Target, aminoglycoside-2''-adenylyltransferase from Bacilli: MKMDNKNFATLNEQSKSQLLVLSEIKEIFTTLQEPFWMRGGWAIDFLLGRITRRHNDIDLVAWAYRRKEIERALVEAGYELKPVSELQTDFCKNGIDVQFCFLNRNDDGQIIGNGIPDWIWREDALPTQLFELYGLSVCVMSPHQLLEEKEVYEQIGRTPRVKDVESKKLLRKIIDDLVK

Starting binder, a nanobody (VHH): EVQLVESGGGVVQPGGSLRLSCAASGFRIDKAIMYWYRQAAGIERELIASIDFLGETNYVDSVKGRFTISRDNSENTMYLQMNSLRAEDTGLYYCAKIKINLNVVGTGSDRLHPVWGQGTLVTVSS

Here is the predicted structure of the unmutated complex.
Amino acid sequence: MKMDNKNFATLNEQSKSQLLVLSEIKEIFTTLQEPFWMRGGWAIDFLLGRITRRHNDIDLVAWAYRRKEIERALVEAGYELKPVSELQTDFCKNGIDVQFCFLNRNDDGQIIGNGIPDWIWREDALPTQLFELYGLSVCVMSPHQLLEEKEVYEQIGRTPRVKDVESKKLLRKIIDDLVK
Amino acid sequence: EVQLVESGGGVVQPGGSLRLSCAASGFRIDKAIMYWYRQAAGIERELIASIDFLGETNYVDSVKGRFTISRDNSENTMYLQMNSLRAEDTGLYYCAKIKINLNVVGTGSDRLHPVWGQGTLVTVSS
């Protein structure tokens, strides 16, 4: 994976380090012949084609049936593995935090969080379109799924953070531009 | 069949304490997002506290520091410890499990599908 976009060198060190880790993860998934999708704040930046703010971590989504192979491959590449739940595994390398949310399909073919049958995702949550940022191309969760997750979080009692307010605004604009 | 049974309500003086229980069957509470709601007369049910499958808790401002949500996974039971009770805490208290469905057809579809218990009455009066 190449990260030699000529503007890459001018990024702040945190963003550079996170994008390098993401590039390594993409190489690992290419070897595994498995897809993954961007979630969280980096997802919005890939959708927009620009960095909108600093991010604390990298949020990713993958299929649960290959979870053990993914975890093994990341550990072999030097990531520290921190299991969280049936839904999520956290990894860390060189101070960069990566979260994987794992998905499954229920008996009706709907996308669910692994181990969380009551959390059913949109049919269009996992598109195959690639988005590029600084020479790195990845799949991103649909902006509708990203927005509706934030809205539901507030409906079930989570107080919105300042960054969530800005993220929803950007996602609404992205969605509005798709209609045009 | 998913069922929720609340207990522990009663009459208490202001400043008193109560502990509510929500016994669940038909699912595991540590694999769901669980909620406490309350309903005062003439008002819609309002969320007061939640605990998710990771054990993260959330509270509305009016109960923060006074109420504590917890669960016992071995008994499949959720609790609400209510301290420093006030007259405005009077109401019918419900536990709920909410299914989140973003894969619905149509605009404006209901994305939240709650299952409620029958409720337990809390009366705070002198």
């Amino acid at each position: 994976m190449k990260m030699d976009n000529k503007n890459f060198a001018t990024l702040n060190e945190q963003s550079k380090s996170q994008l390098l880790v993401l590039s390594e993860i993409k190489e690992i998934f290419t070897t595994l012949q498995e897809p993954f999708w961007m979630r969280g704040g980096w997802a919005i930046d890939f959708l927009l084609g620009r960095i909108t703010r600093r991010h604390n971590d990298i949020d990713l989504v993958a299929w649960a049936y290959r979870r053990k192979e993914i975890e093994r491959a990341l550990v072999e590449a030097g990531y520290e593995l921190k299991p969280v739940s049936e839904l999520q595994t956290d990894f860390c390398k060189n101070g960069i935090d990566v979260q994987f949310c794992f998905l499954n399909r229920n008996d009706d073919g709907q996308i669910i969080g692994n181990g969380i049958p009551d959390w059913i995702w949109r049919e269009d949550a996992l598109p195959t379109q690639l988005f590029e940022l600084y020479g790195l191309s990845v799949c991103v969760m649909s902006p509708h799924q990203l927005l509706e997750e934030k809205e539901v979080y507030e409906q079930i009692g989570r107080t919105p953070r300042v960054k969530d307010v800005e993220s929803k605004k950007l996602l609404r604009k992205i969605i509005d531009d798709l209609v045009k | 069949e998913v069922q929720l049974v609340e207990s522990g309500g009663g009459v208490v003086q202001p400043g008193g304490s109560l502990r509510l229980s929500c016994a669940a069957s038909g699912f595991r509470i540590d694999k769901a997002i669980m909620y406490w709601y309350r309903q005062a007369a003439g008002i819609e049910r309002e969320l007061i506290a939640s605990i998710d499958f990771l054990g993260e808790t959330n509270y509305v401002d009016s109960v923060k520091g006074r109420f504590t949500i917890s669960r016992d996974n071995s008994e499949n039971t959720m609790y609400l410890q209510m301290n420093s009770l006030r007259a405005e805490d009077t109401g019918l208290y419900y536990c709920a499990k909410i299914k989140i469905n973003l894969n619905v057809v149509g605009t404006g579809s209901d994305r939240l599908h709650p299952v409620w218990g029958q409720g337990t009455l809390v009366t705070v009066s002198s």

The site on the target centres on a loop from Gly115 to Glu123 and a helical stretch from Glu148 to Ile156, with Glu86 and Arg158 in adjoining loops. Numbering is sequential along each chain and follows no antibody scheme. All structures and outcomes here are computed, not measured.

## Round 1

N58F and I100P alter the first parent, the starting design, where Asn58 rests on target Gly157 and Ile100 makes backbone hydrogen bonds with target Asp118 and Ile120. Predicted affinity is greatly diminished, and the parent stays. No reliable pose emerges. Proline lacks an amide hydrogen and probably breaks the backbone pairing, although neither mutation is isolated.

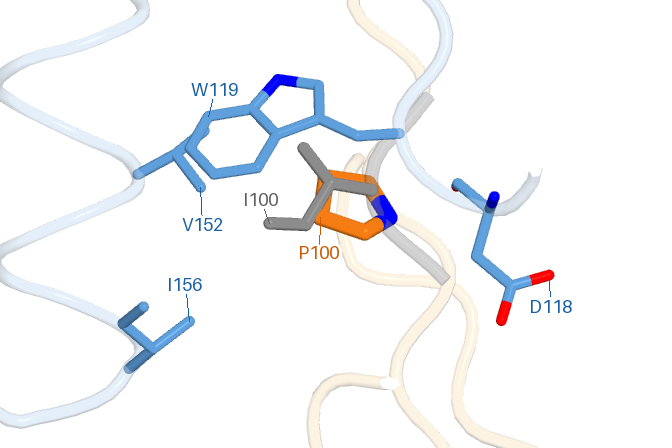
I100P near target Asp118, Trp119 and Val152, with the old side chain gray, the new one orange and the target blue. In every panel, a dashed line is a polar contact in that particular model; the text counts only contacts that most of the models share.

## Round 2

I100Y and L102G change CDR3, where Ile100 touches target Trp119 and Val152, and Leu102 touches target Trp121 and Glu148. The predicted effect on binding is neutral, and neither is kept. The backbone bonds survive, and a hydrogen bond from Tyr100 to target Glu148 may offset the lost leucine packing.

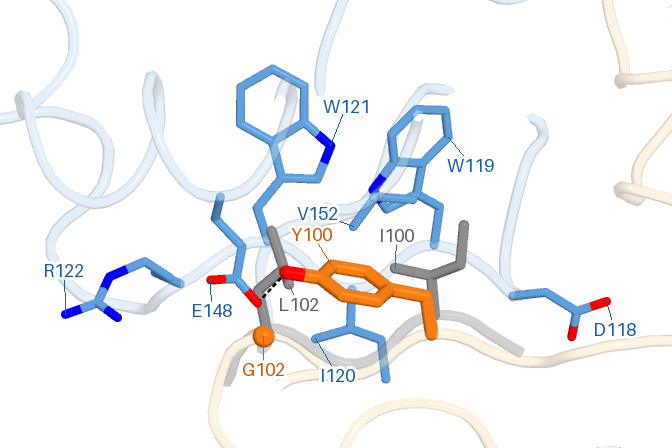
I100Y and L102G beside target Trp119, Trp121 and Glu148.

## Round 3

K31R replaces a CDR1 lysine that forms a salt bridge with target Glu86. The interaction is predicted to be essentially unaffected, so lysine stays. Arginine preserves the bridge and reaches target Gly115, evidently to little effect here.

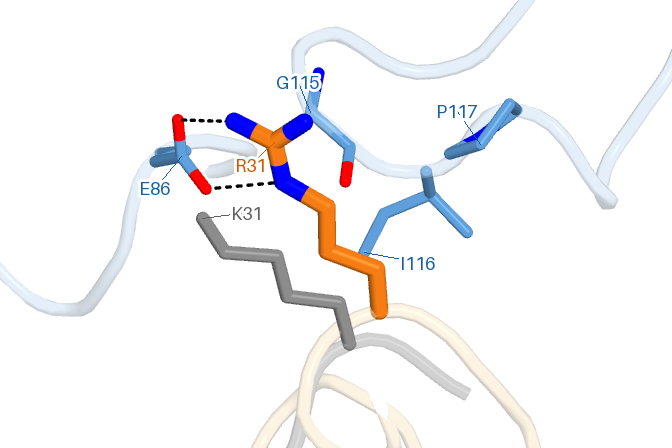
K31R beside target Glu86 and Gly115.

## Round 4

N103S, G108Q and R111K all fall in CDR3. Asn103 bonds to the target Glu123 backbone, Gly108 has no steady partner, and Arg111 pairs with target Glu151. With these mutations the modelled complex is more stable, and the variant becomes the parent. Ser103 hydrogen-bonds to target Gln110, Gln108 to target Glu151 and Gln155, and Lys111 pairs with target Glu148. Together these may outweigh the lysine's closeness to positively charged target Arg122.

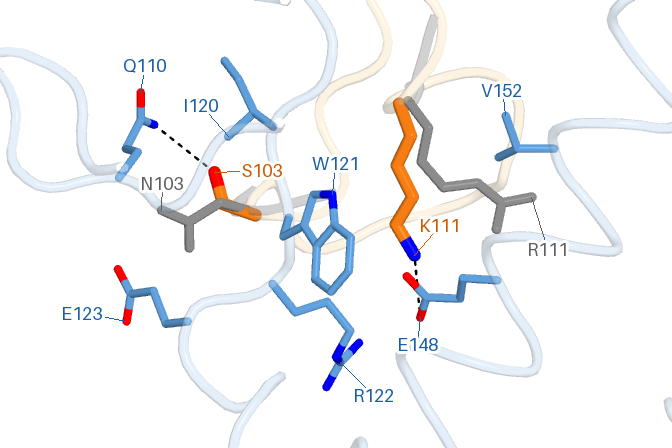
N103S and R111K near target Gln110, Arg122 and Glu148.

## Round 5

I33Y and N58Q replace residues that only graze the target, at its Ile156 and its Gly157 and Arg158 respectively. Predicted affinity is retained, and the parent stands. Tyr33 meets target Trp119 and Gln58 meets target Arg158, so added contact need not bring a gain.

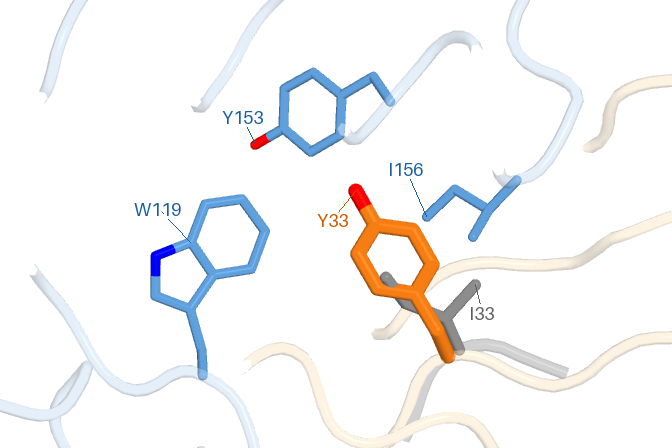
I33Y among target Trp119, Tyr153 and Ile156.

## Round 6

I98V and I100Y change Ile98, which brushes target Asp118 and Ile156, and Ile100, which lies against target Trp119 and Val152. The computed effect on binding is a reduction, and both are dropped. Tyr100 keeps the old contacts, but Val98 no longer reaches target Ile156, and Leu112 leaves target Gln155. Looser packing on the helix may be responsible.

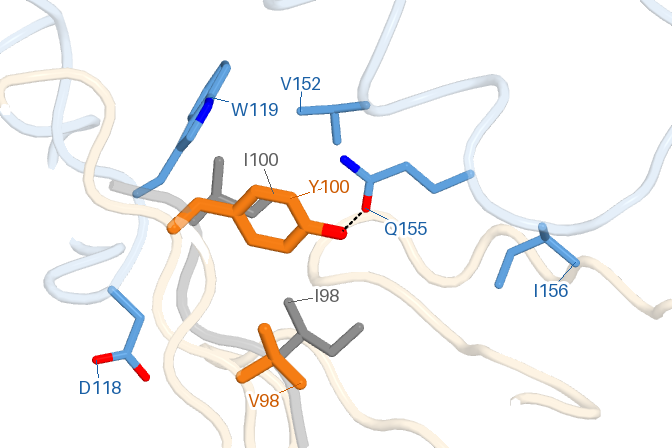
I98V and I100Y near target Asp118, Trp119 and Ile156.

## Round 7

N58Y enlarges the CDR2 asparagine that skims target Gly157 and Arg158. Under this variant the interaction is predicted to be favoured, and it becomes the parent. Tyr58 lies against both residues and hydrogen-bonds to the target Gly157 backbone. Its ring probably covers loop surface that asparagine hardly reaches.

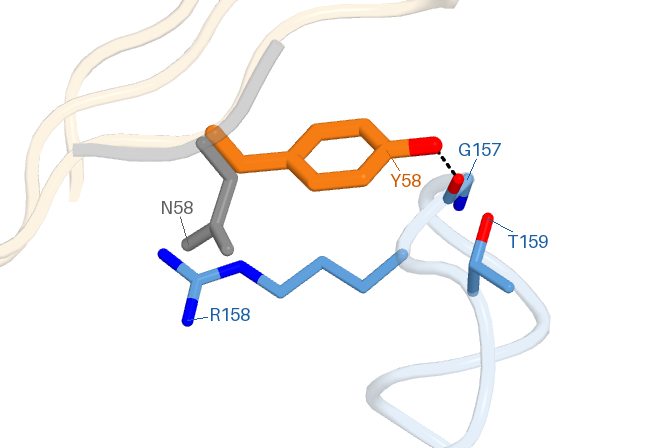
N58Y beside target Gly157, Arg158 and Thr159.

## Round 8

D52Y replaces a CDR2 aspartate with no lasting target contact. The complex is expected to be less stable, so aspartate stays. Tyr52 only grazes target Ile156, while framework Leu47 loses target Gly157. The bulky ring may disturb its neighbours while contributing little itself.

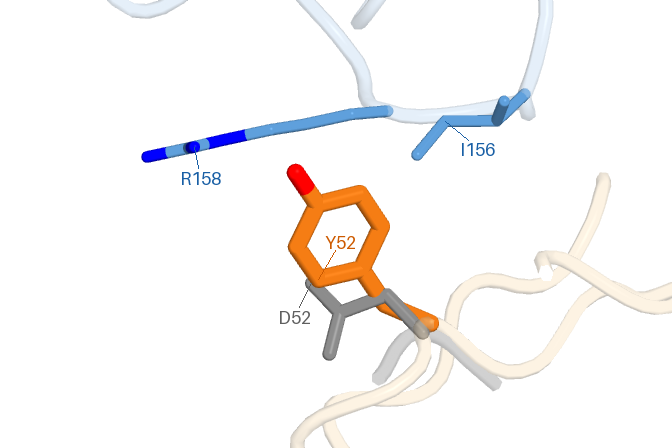
D52Y near target Ile156 and Arg158.

## Round 9

K31R and Q108V change Lys31, paired with target Glu86, and Gln108, now resting on target Gln155. Predicted affinity improves, and both are carried forward. Arg31 adds contact with target Gly115, and Val108 nestles against target Glu151, Val152 and Gln155. Since K31R alone is neutral in an earlier parent, valine's compact nonpolar fit on the helix is the likelier cause.

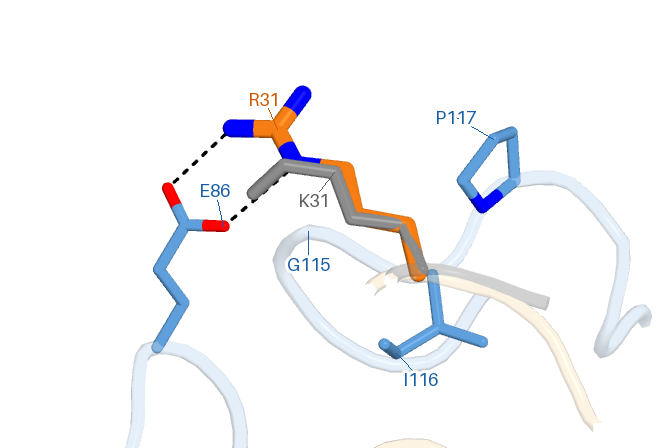
K31R with target Glu86, Gly115 and Pro117.

## Round 10

F53W and Y58Q alter CDR2. Phe53 sits against target Leu87, Ile116 and Trp119, while Tyr58 lies on target Arg158 and now bonds to the target Thr159 backbone. The predicted effect is a reduction in binding, and neither is kept. Trp53 loses target Trp119 and Gln58 has no steady contact, so either could account for the decline.

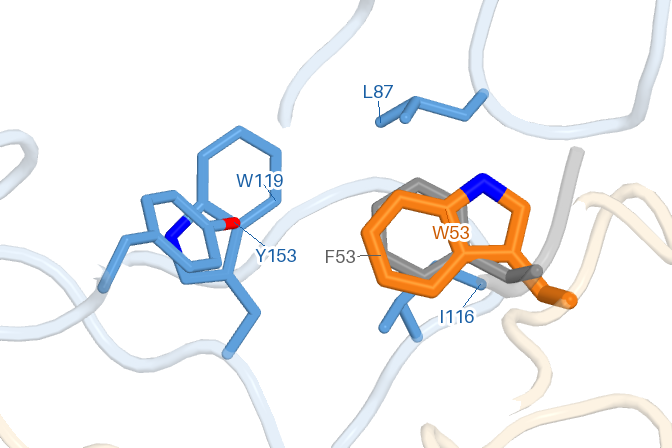
F53W among target Leu87, Ile116 and Trp119.

## Round 11

R31K and Y58N revert Arg31, which touches target Glu86 and Gly115, and Tyr58, which touches target Arg158 and Thr159. The modelled interaction is disfavoured, and the parent stays. The salt bridge persists, but contacts with target Gly115 and Thr159 go, as do framework contacts from Tyr37 and Leu47. Rounds 3 and 7 suggest that the tyrosine is the greater loss.

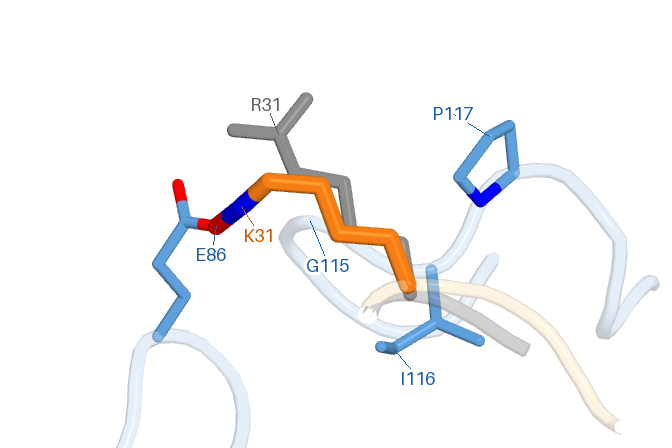
R31K beside target Glu86 and Gly115.

## Round 12

Y58P, N101Q and L102K replace Tyr58 on target Arg158, Asn101 on target Ile120, and Leu102 on target Trp121, Arg122 and Glu148. The complex is predicted to be far less stable, and all are discarded. The binder shifts, Gln101 and Lys102 make only glancing contact, and the backbone bond from position 102 to target Ile120 disappears. Disrupted CDR3 pairing plausibly compounds the loss of tyrosine.

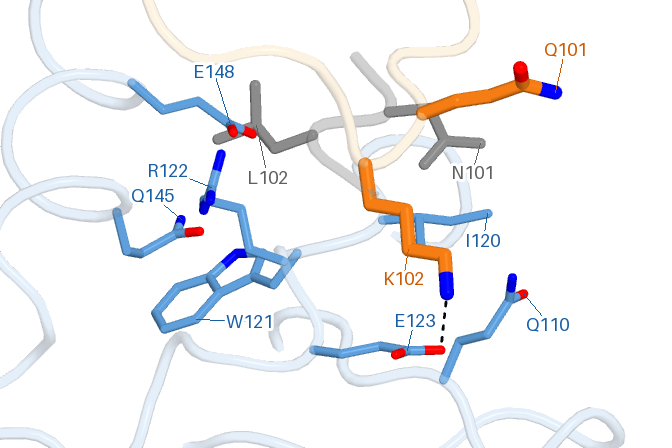
N101Q and L102K near target Ile120, Trp121 and Arg122.

## Round 13

R31N, N101M and K111R change residues that contact target Glu86, Ile120 and Glu148 respectively. Computed affinity is about the same, so the parent remains. Asn31 gives up the salt bridge, Met101 stays on target Ile120, and Arg111 pairs with both target Glu148 and Glu151. The electrostatic loss and gain may cancel.

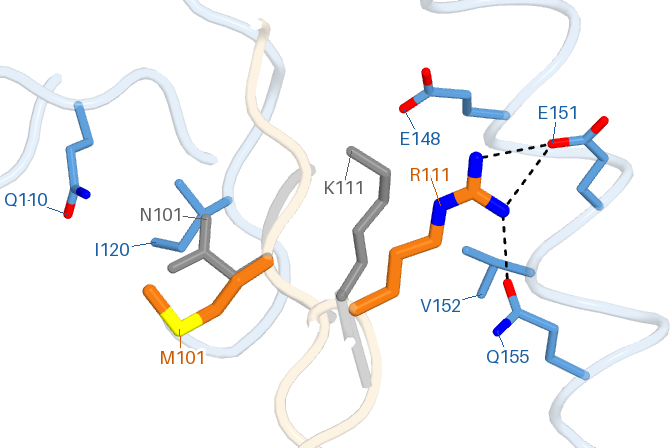
N101M and K111R near target Ile120, Glu148 and Glu151.

## Round 14

S103N reverts the serine that hydrogen-bonds to target Gln110. The effect on predicted binding is a reduction, and serine is kept. Asn103 bonds instead to the backbone of target Trp121 and Glu123, while binder Tyr37, Leu47 and Tyr58 each lose a contact. The smaller serine may let the whole binder seat better.

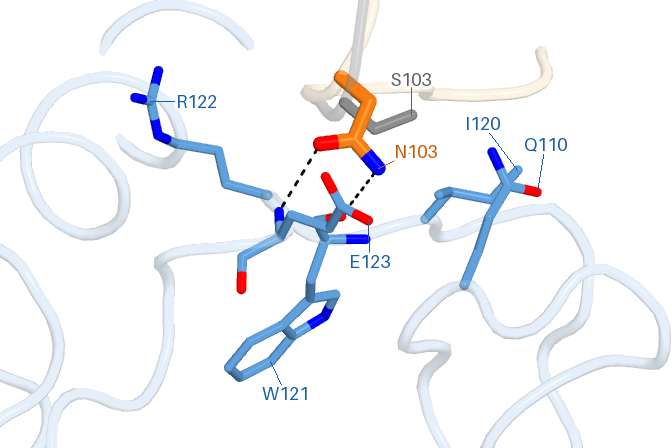
S103N near target Gln110, Trp121 and Glu123.

## Round 15

Y58N and V108R remove Tyr58 from target Arg158 and Thr159, and Val108 from target Glu151, Val152 and Gln155. Interaction is predicted to be disfavoured, and neither is adopted. Asn58 lacks the hydrogen bond, and Arg108 touches only target Gln155, forming no salt bridge. Both losses may contribute.

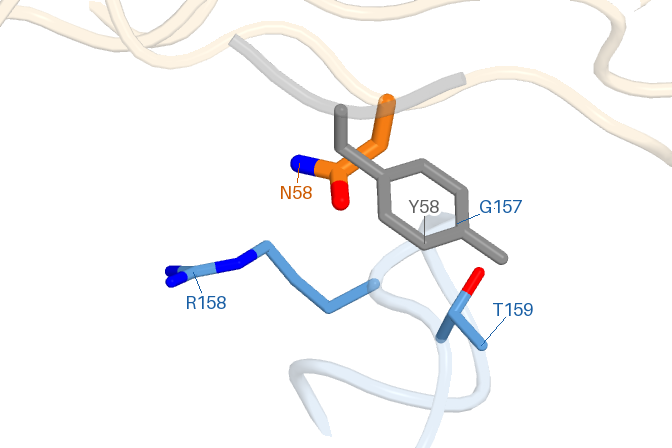
Y58N beside target Gly157, Arg158 and Thr159.

## Round 16

Y58E, K97Y and K99H replace Tyr58 on target Arg158 and two lysines at target Asp118, where Lys97 forms a salt bridge. The modelled complex is less stable, and the parent stands. Glu58 pairs with target Arg158, while Tyr97 and His99 touch target Asp118 without a salt bridge. The new ion pair apparently cannot repay the loss of the ring and the old bridge.

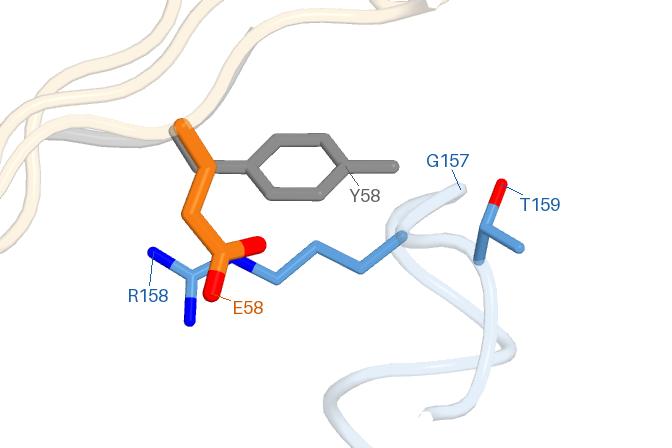
Y58E beside target Arg158 and Thr159.

## Round 17

Y58A and L112F change Tyr58, on target Arg158 and Thr159, and Leu112, on target Val152, Gln155 and Ile156. Predicted affinity is diminished, and neither is kept. Ala58 retains only target Arg158, and Phe112 only target Gln155. Phenylalanine may fit the helix poorly, though losing tyrosine could suffice.

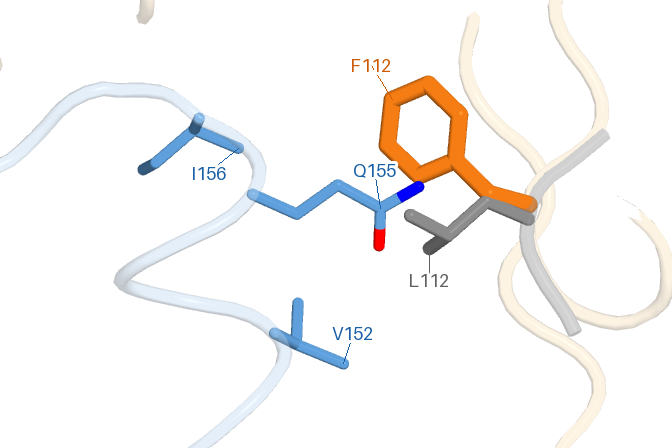
L112F against target Val152, Gln155 and Ile156.

## The resulting design

The best design is the round 9 variant, which differs from the start by K31R, N58Y, N103S, G108V and R111K. Its predicted binding is far better than the start's, and its interface is modelled with confidence.

Final sequence: EVQLVESGGGVVQPGGSLRLSCAASGFRIDRAIMYWYRQAAGIERELIASIDFLGETYYVDSVKGRFTISRDNSENTMYLQMNSLRAEDTGLYYCAKIKINLSVVGTVSDKLHPVWGQGTLVTVSS

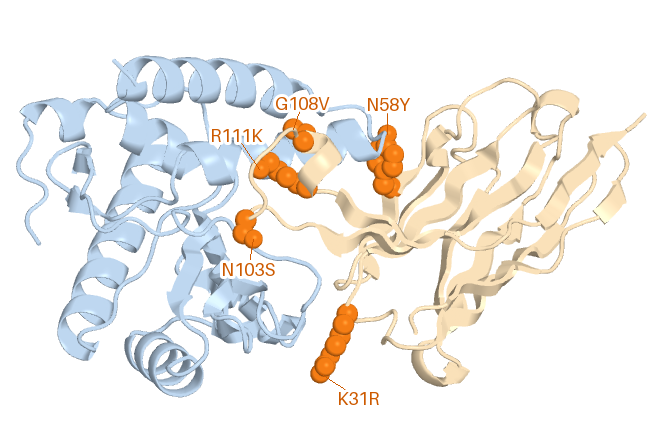
The whole final complex, with the target pale blue, the binder pale orange and side chains that differ from the start as orange spheres.

The predictions favour a binder whose positions 100 and 102 pair backbone to backbone with target Asp118 and Ile120, with nonpolar side chains against the adjacent tryptophans. Single mutations give the clearest support to tyrosine at 58, against target Arg158, and serine at 103, near target Gln110. Combined mutations suggest keeping aliphatic Val108 and Leu112 on the target helix, Phe53 on the hydrophobic patch around target Ile116, and Lys97 opposite target Asp118. Either lysine or arginine appears to serve at binder positions 31 and 111, which face target glutamates.

The predictions disfavour tyrosine at binder position 52 and every variant that gives up Tyr58. The largest predicted losses come with proline at 100 or lysine at 102, each alongside other mutations, which argues against changes that threaten the CDR3 backbone pairing.